# A minibinder against a bacterial nucleoside 2-deoxyribosyltransferase

A loop tryptophan is the most distinctive residue at this site on a bacterial nucleoside 2-deoxyribosyltransferase, where it lies among hydrophobic and charged neighbours. All structures and effects on binding described here were computed, and none was measured.

Target sequence: MKRIYLASPLGFATSTMAFMGDLVAALEPIVAVENPWDKTEFSEAILACSTIDSYAERIAKLEAINFEIGRSNTEMIDRSDAVFAVLDGVDVDSGTAAEIGYAFGTGKKVYGIRTDFRLAGDNLGSTVNLQIEYFIHASGGRIVSTVDDLVECGRELSSSLA

Starting binder: NRRRREFDEAEADLREALRYLAEYYDVDVDLDDIEYTVERLLRIAAESGDVFGAFILLELFSEFEAAERELEQ

Backbone model:
């Protein structure tokens, strides 16, 4: 089974969490999903910080956890066959954009999904930031607008010999 | 009055997150006991691997605690 890294924004809105759940459920029958937001190791480490009374000490511990999350995300991308990136929002999330760039630079195919009707491109002729569009298409991927179309990207990936 | 306003805002933000996560995890909670509800939901987030939920809960609770301490001094 092919493996994908799910590059998604840190969402605070309720619609973002529900959408992410639906997306993972739709993809899991077809591809193995590396979801950086579903990691017991890190969620339990964050819980442990709640017992630290000193605010400065708590923040220092969270900083260390953030570094380990970054390392873990990098390792997940490295072992994945492709990156599937959620591009919704007024702008593409900076963490997602960084992960797309890393994936392109290390030879990973990148697919994007944008269900947001609003244009997020900085320039005429682009729907999202032009560099992100370039990386996705140059990697051999594409941007789709529905979960069903992203699932089809997953089927195409699963049928690939590479 | 600034300290009171900051406390009210931190409490409101925290309550909104608690309400949302309780619904998301499908659990009944007592929003009148904020500290107990935070502890309970944070444990649920931790055990289920919900990194986002754990971060949001800890961030908002930390801000609430800080605002509460300032108001009581």
């Amino acid at each position: 089974m092919k493996r994908i890294y799910l590059a998604s924004p840190l969402g605070f809105a309720t619609s973002t969490m529900a959408f992410m759940g639906d997306l993972v459920a739709a993809l899991e029958p077809i591809v193995a999903v590396e979801n950086p937001w579903d990691k017991t190791e890190f969620s339990e480490a964050i819980l442990a910080c709640s017992t630290i009374d000193s605010y400065a000490e708590r923040i220092a511990k969270l900083e260390a956890i953030n570094f380990e999350i970054g390392r873990s995300n990098t390792e997940m991308i490295d072992r994945s066959d492709a990156v599937f990136a959620v591009l919704d929002g007024v702008d593409v999330d900076s963490g997602t954009a960084a992960e797309i760039g890393y994936a392109f630079g290390t030879g990973k195919k990148v697919y994007g999904i944008r269900t947001d009707f609003r244009l997020a491109g900085d320039n005429l002729g682009s729907t999202v930031n032009l560099q992100i569009e370039y990386f996705i298409h140059a990697s051999g991927g594409r941007i789709v607008s529905t979960v069903d179309d992203l699932v089809e990207c997953g089927r195409e990936l699963s049928s690939s010999l590479a | 009055n600034r300290r009171r306003r900051e406390f009210d805002e931190a409490e409101a933000d925290l309550r909104e997150a608690l309400r949302y996560l309780a619904e998301y995890y499908d659990v009944d909670v007592d929003l009148d006991d904020i500290e107990y509800t935070v502890e309970r939901l944070l444990r649920i987030a931790a055990e289920s691997g919900d990194v986002f939920g754990a971060f949001i809960l800890l961030e908002l609770f930390s801000e609430f605690e800080a605002a509460e301490r300032e108001l009581e001094q």

The binder was a 73-residue design with three helices. Each variant was compared with its parent, the best design up to that point.

## 1. E16K and F55Y

When E16K and F55Y were introduced, the predicted verdict for binding was improvement. Binder position 16, in helix 1, made no steady contact with either side chain. In helix 3, Phe55 had rested on target Ile46 and Ile69; tyrosine kept Ile46, left Ile69 and hydrogen-bonded to target Asn66. A polar group may suit that neighbour, although neither change was isolated. Both were carried forward.

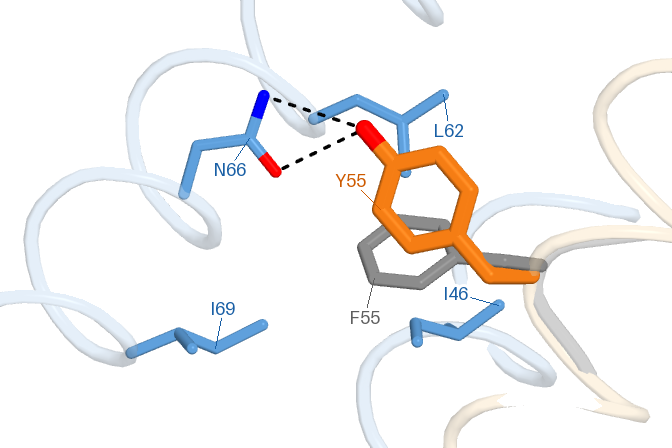
F55Y with target Ile46, Leu62, Asn66 and Ile69 (old side chain gray, new orange, target blue). In every panel, a dashed line is a polar contact in that particular model; some don't hold up in repeat predictions, and the text doesn't count them.

## 2. A46H

A46H versus the parent gave a large advantage in predicted binding to the parent. Binder Ala46, in helix 2, had nestled against target Glu44 and Leu47, its backbone hydrogen-bonded to Ser43. With histidine, the binder could not be placed reliably, suggesting too little room for a ring.

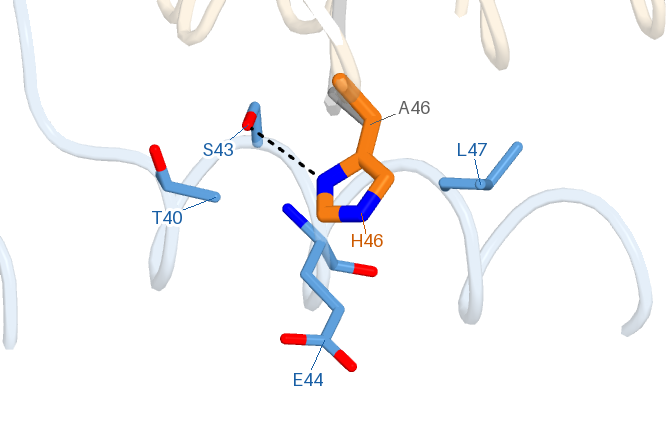
A46H with target Thr40, Ser43, Glu44 and Leu47.

## 3. G49K

Per the model, G49K probably impaired recognition of the target severely. Binder Gly49, in the loop preceding helix 3, had formed a main-chain hydrogen bond with target Lys39. The variant had no dependable binding mode. Glycine permits backbone angles that other residues disfavor, and this turn may have needed them.

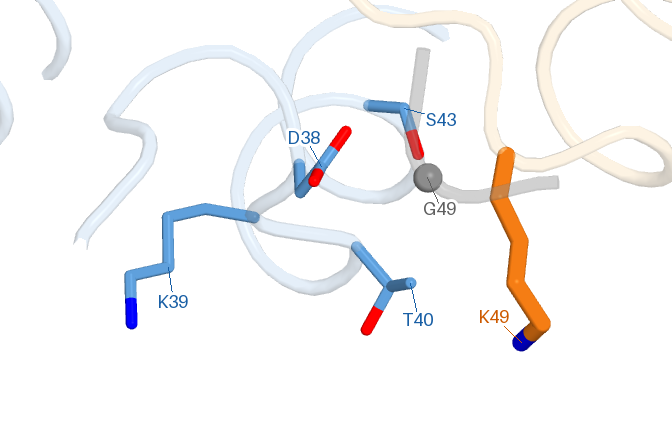
G49K with target Asp38, Lys39, Thr40 and Ser43.

## 4. E65K

E65K was tried, and modelled binding dropped sharply. Binder Glu65, in helix 3, had formed a salt bridge with target Arg58, whereas lysine found no lasting partner. Binder Leu58 also lost contact with that arginine, and binder Ser62 with target Tyr55. Losing the charge pair probably loosened this end of the interface.

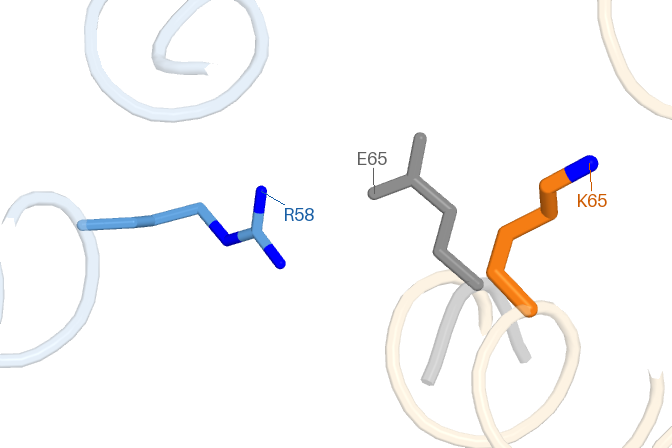
E65K with target Arg58.

## 5. L21A and E47Q

Judged against the parent, L21A with E47Q conferred diminished predicted binding. Binder Leu21, in helix 1, had lain against target Met17; alanine met Phe12 instead. Binder position 47, in helix 2, grazed target Thr40 before the change, and both Thr40 and Glu44 afterwards. Reduced hydrophobic cover of the methionine was a plausible cause, but the changes were not separated.

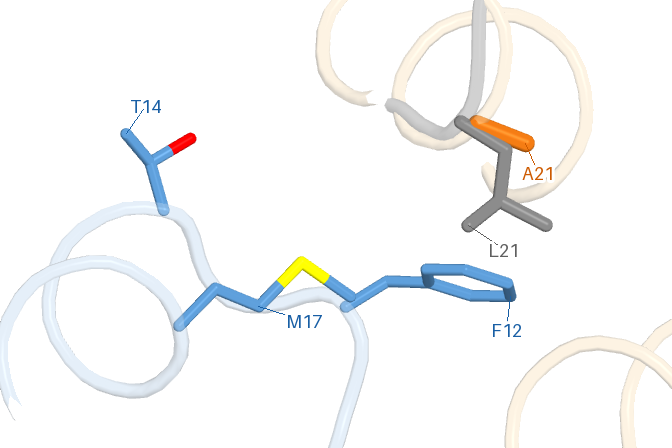
L21A with target Phe12, Thr14 and Met17.

## 6. V51A

With V51A, the computed verdict for binding was impairment. Binder Val51, early in helix 3, had contacted target Trp37, Lys39 and Phe42. Alanine kept the main-chain hydrogen bond to Trp37 but exchanged Lys39 for Ser43, and binder Leu42 parted from target Leu47. New hydrogen bonds from binder Tyr20 and Phe52 apparently did not compensate for the smaller nonpolar side chain.

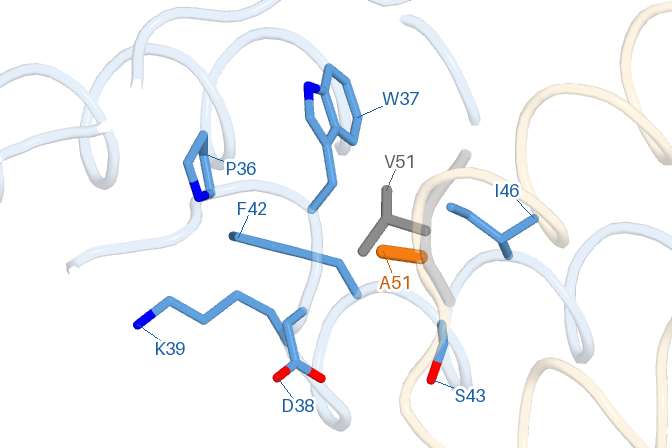
V51A with target Pro36, Trp37, Asp38, Lys39, Phe42, Ser43 and Ile46.

## 7. E65I

Between E65I and the parent, predicted binding strongly favored the parent. The salt bridge to target Arg58 disappeared, isoleucine made no steady contact, and binder Ser62 again left target Tyr55. Since a neutral residue also fared badly, the missing carboxylate explained both results at this position better than repulsion alone.

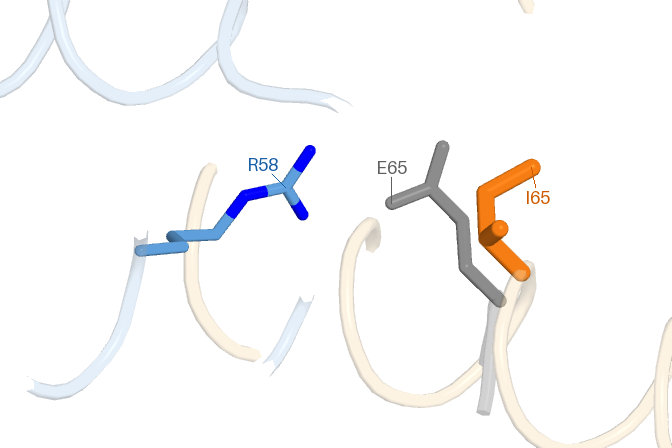
E65I with target Arg58.

## 8. E47L and L58F

According to the model, E47L with L58F probably weakened recognition greatly. Binder Glu47 had only brushed target Thr40, but binder Leu58, in helix 3, had been surrounded by target Ile46, Cys49, Ser50, Arg58 and Leu62. No reliable complex emerged. A rigid ring may have overfilled that pocket, though a contribution from E47L could not be excluded.

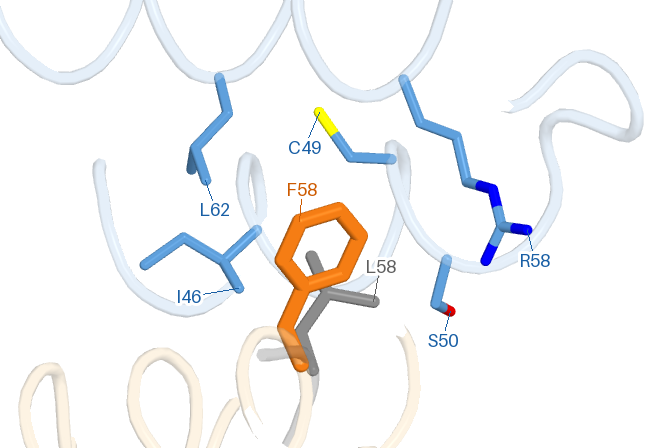
L58F with target Ile46, Cys49, Ser50, Arg58 and Leu62.

## 9. V51S

On trying V51S, computed binding fell steeply. Serine retained the main-chain hydrogen bond to target Trp37 and added another to its backbone, but no longer packed against Trp37 or Lys39. Together with the milder loss for alanine, this suggested that nonpolar bulk mattered more here than extra hydrogen bonding.

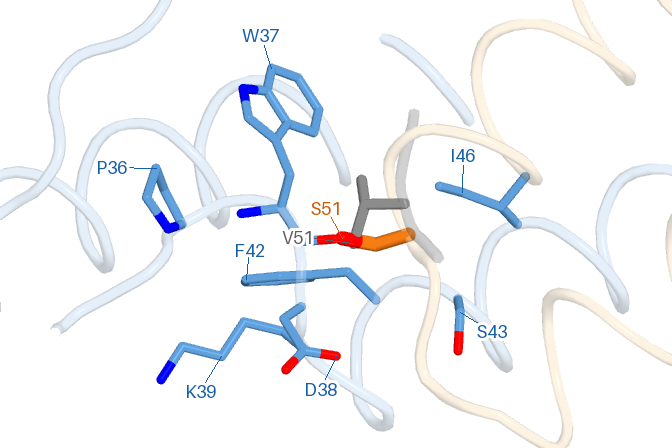
V51S with target Pro36, Trp37, Asp38, Lys39, Phe42, Ser43 and Ile46.

## 10. S62T

Relative to the parent, S62T conferred improved predicted binding. Binder Ser62, in helix 3, had touched target Tyr55 and hydrogen-bonded to target Arg58. Threonine preserved both interactions and also packed against the arginine, probably through its added methyl group. The change was carried forward.

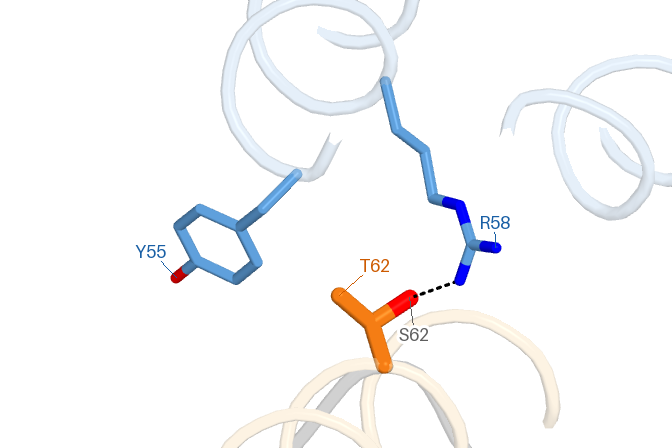
S62T with target Tyr55 and Arg58.

## 11. Y55Q

Once Y55Q was introduced, the modelled verdict for binding was improvement. Binder Tyr55 had contacted target Ile46 and hydrogen-bonded to Asn66. Glutamine only skimmed target Trp37, Ile46, Asn66 and Ile69, while binder Val51 lost Phe42. These contacts did not explain the gain, but the ring was evidently dispensable. This variant became the parent.

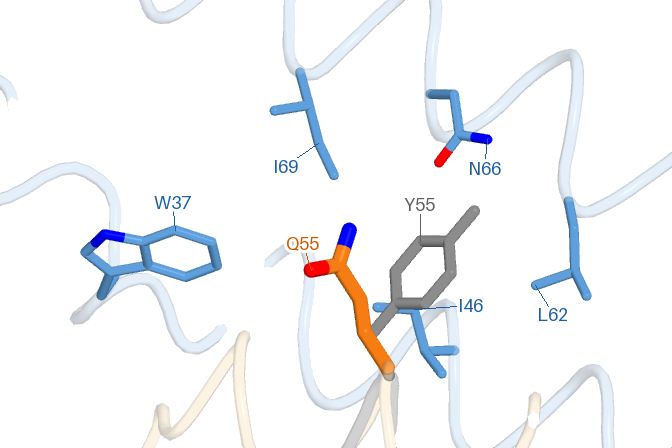
Y55Q with target Trp37, Ile46, Leu62, Asn66 and Ile69.

## 12. A46L

A46L versus the parent left the parent far ahead in predicted binding. Alanine's close fit against target Ser43, Glu44 and Leu47 gave way to an uncertain placement of the whole binder. Leucine and histidine differ chemically, so their shared outcome pointed to size.

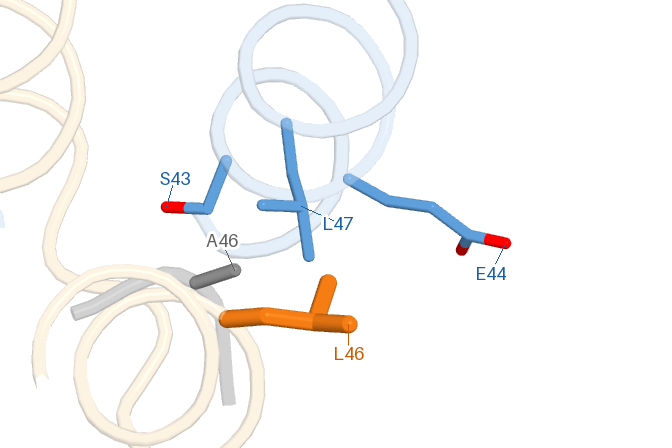
A46L with target Ser43, Glu44 and Leu47.

## 13. E63D

Per the model, E63D probably left recognition about intact. Binder Glu63, in helix 3, had hydrogen-bonded to target Tyr55, and the shorter aspartate made no steady contact. That bond therefore seemed to contribute little. The parent was retained.

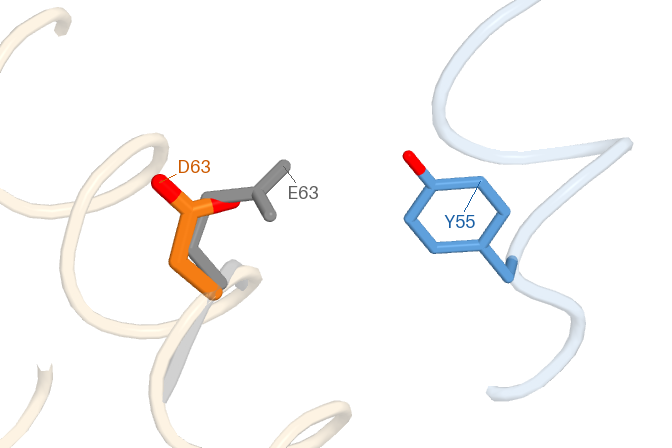
E63D with target Tyr55.

## 14. A45L

A45L was tried, and predicted binding declined markedly. Binder position 45, in helix 2, made only glancing contact with target Ser43 as either residue. Farther away, binder Lys16 lost a contact with target Phe12 that it had by then acquired, and binder Tyr20 traded hydrogen bonds to the backbone of target Gly11 and Met17 for one to Ala13. Leucine may have disturbed the packing of the binder's own helices.

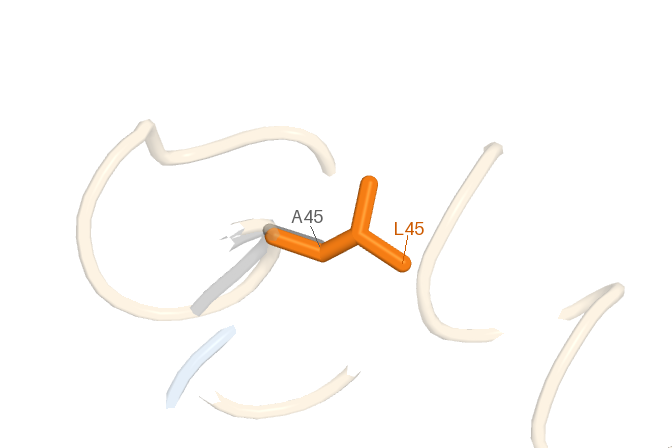
A45L, with no target residue close enough to be drawn.

## 15. L42F and E63R

Judged against the parent, L42F with E63R conferred much poorer computed binding. In binder helix 2, Phe42 kept leucine's contact with target Leu47 and reached Ser50, while Arg63 lost the hydrogen bond to target Tyr55. Binder Ala46 separated from target Leu47, binder Leu58 from target Arg58, and binder Lys16 from target Phe12. Since E63D had shed the same bond harmlessly, crowding by the ring or positive charge near target Arg58 were likelier causes; the variant could not distinguish them.

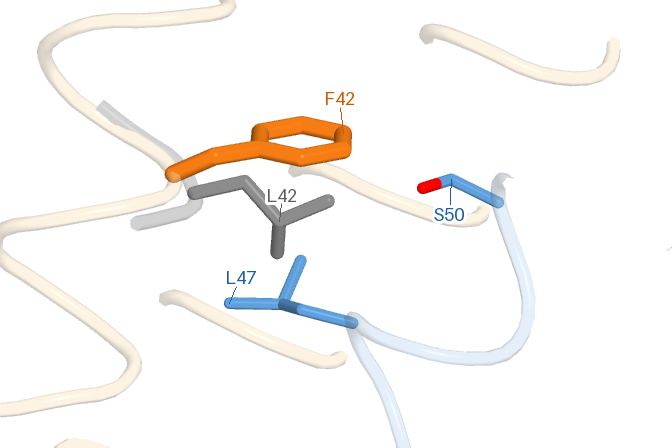
L42F with target Leu47 and Ser50.

## 16. G49R

When G49R was introduced, the predicted verdict for binding was impairment. Arginine kept the main-chain bond to target Lys39, contacted Asp38, Lys39 and Thr40, and formed a salt bridge with Asp38. Binder Val51 also regained target Phe42. The added contacts may have softened the loss relative to lysine, but both outcomes fitted a loop that preferred glycine.

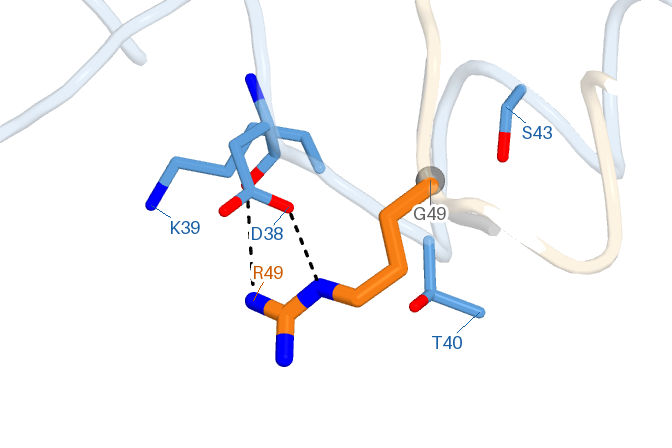
G49R with target Asp38, Lys39, Thr40 and Ser43.

## 17. F52L

F52L versus the parent gave the parent a wide lead in modelled binding. Binder Phe52, in helix 3, had spanned target Leu10, Phe12, Met17 and Trp37; leucine reached only Trp37. Binder Ile56 picked up target Phe12, but binder Lys16 lost it, and binder Tyr20 lost its hydrogen bond to target Met17. The broad ring was probably needed to fill this hydrophobic patch.

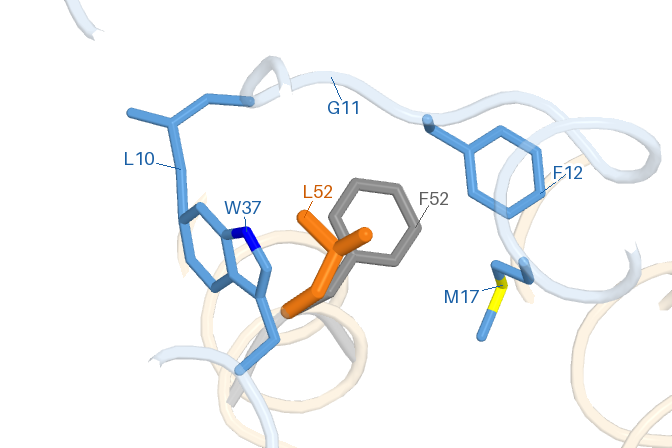
F52L with target Leu10, Gly11, Phe12, Met17 and Trp37.

## Final design and preferences of the target

The best design was variant 11, which differed from the start by E16K, F55Q and S62T. Its predicted binding was far better than that of the starting binder, and its interface was modelled with confidence.

Final binder: NRRRREFDEAEADLRKALRYLAEYYDVDVDLDDIEYTVERLLRIAAESGDVFGAQILLELFTEFEAAERELEQ

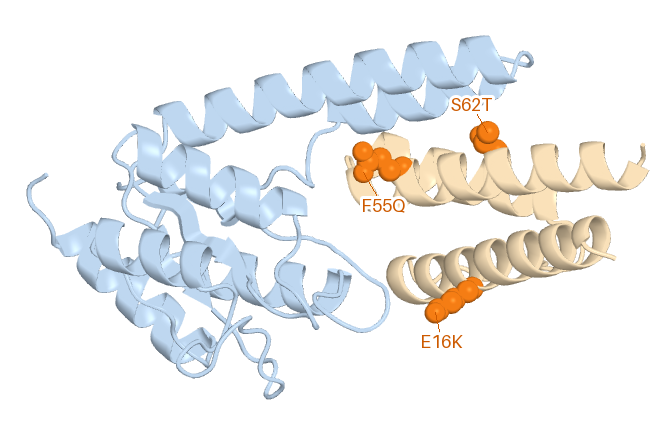
The whole final complex, with the target pale blue, the binder pale orange and side chains differing from the start as orange spheres.

The predictions favored a hydrophobic centre, with binder Phe52 across target Leu10, Phe12, Met17 and Trp37, and binder Val51 against Trp37. Binder Leu21, Leu42 and Leu58 met target Met17, Leu47 and the Ile46 pocket respectively, although each was changed only alongside another residue. Beside target Arg58, the model preferred glutamate at binder position 65 and threonine over serine at 62. Binder position 55 did better with glutamine than tyrosine, and position 63 accepted either acidic residue.

The changes to avoid, by these predictions, were bulky replacements of binder Ala45 or Ala46, long basic side chains in place of Gly49, smaller residues at 51 or 52, and loss of the negative charge at 65.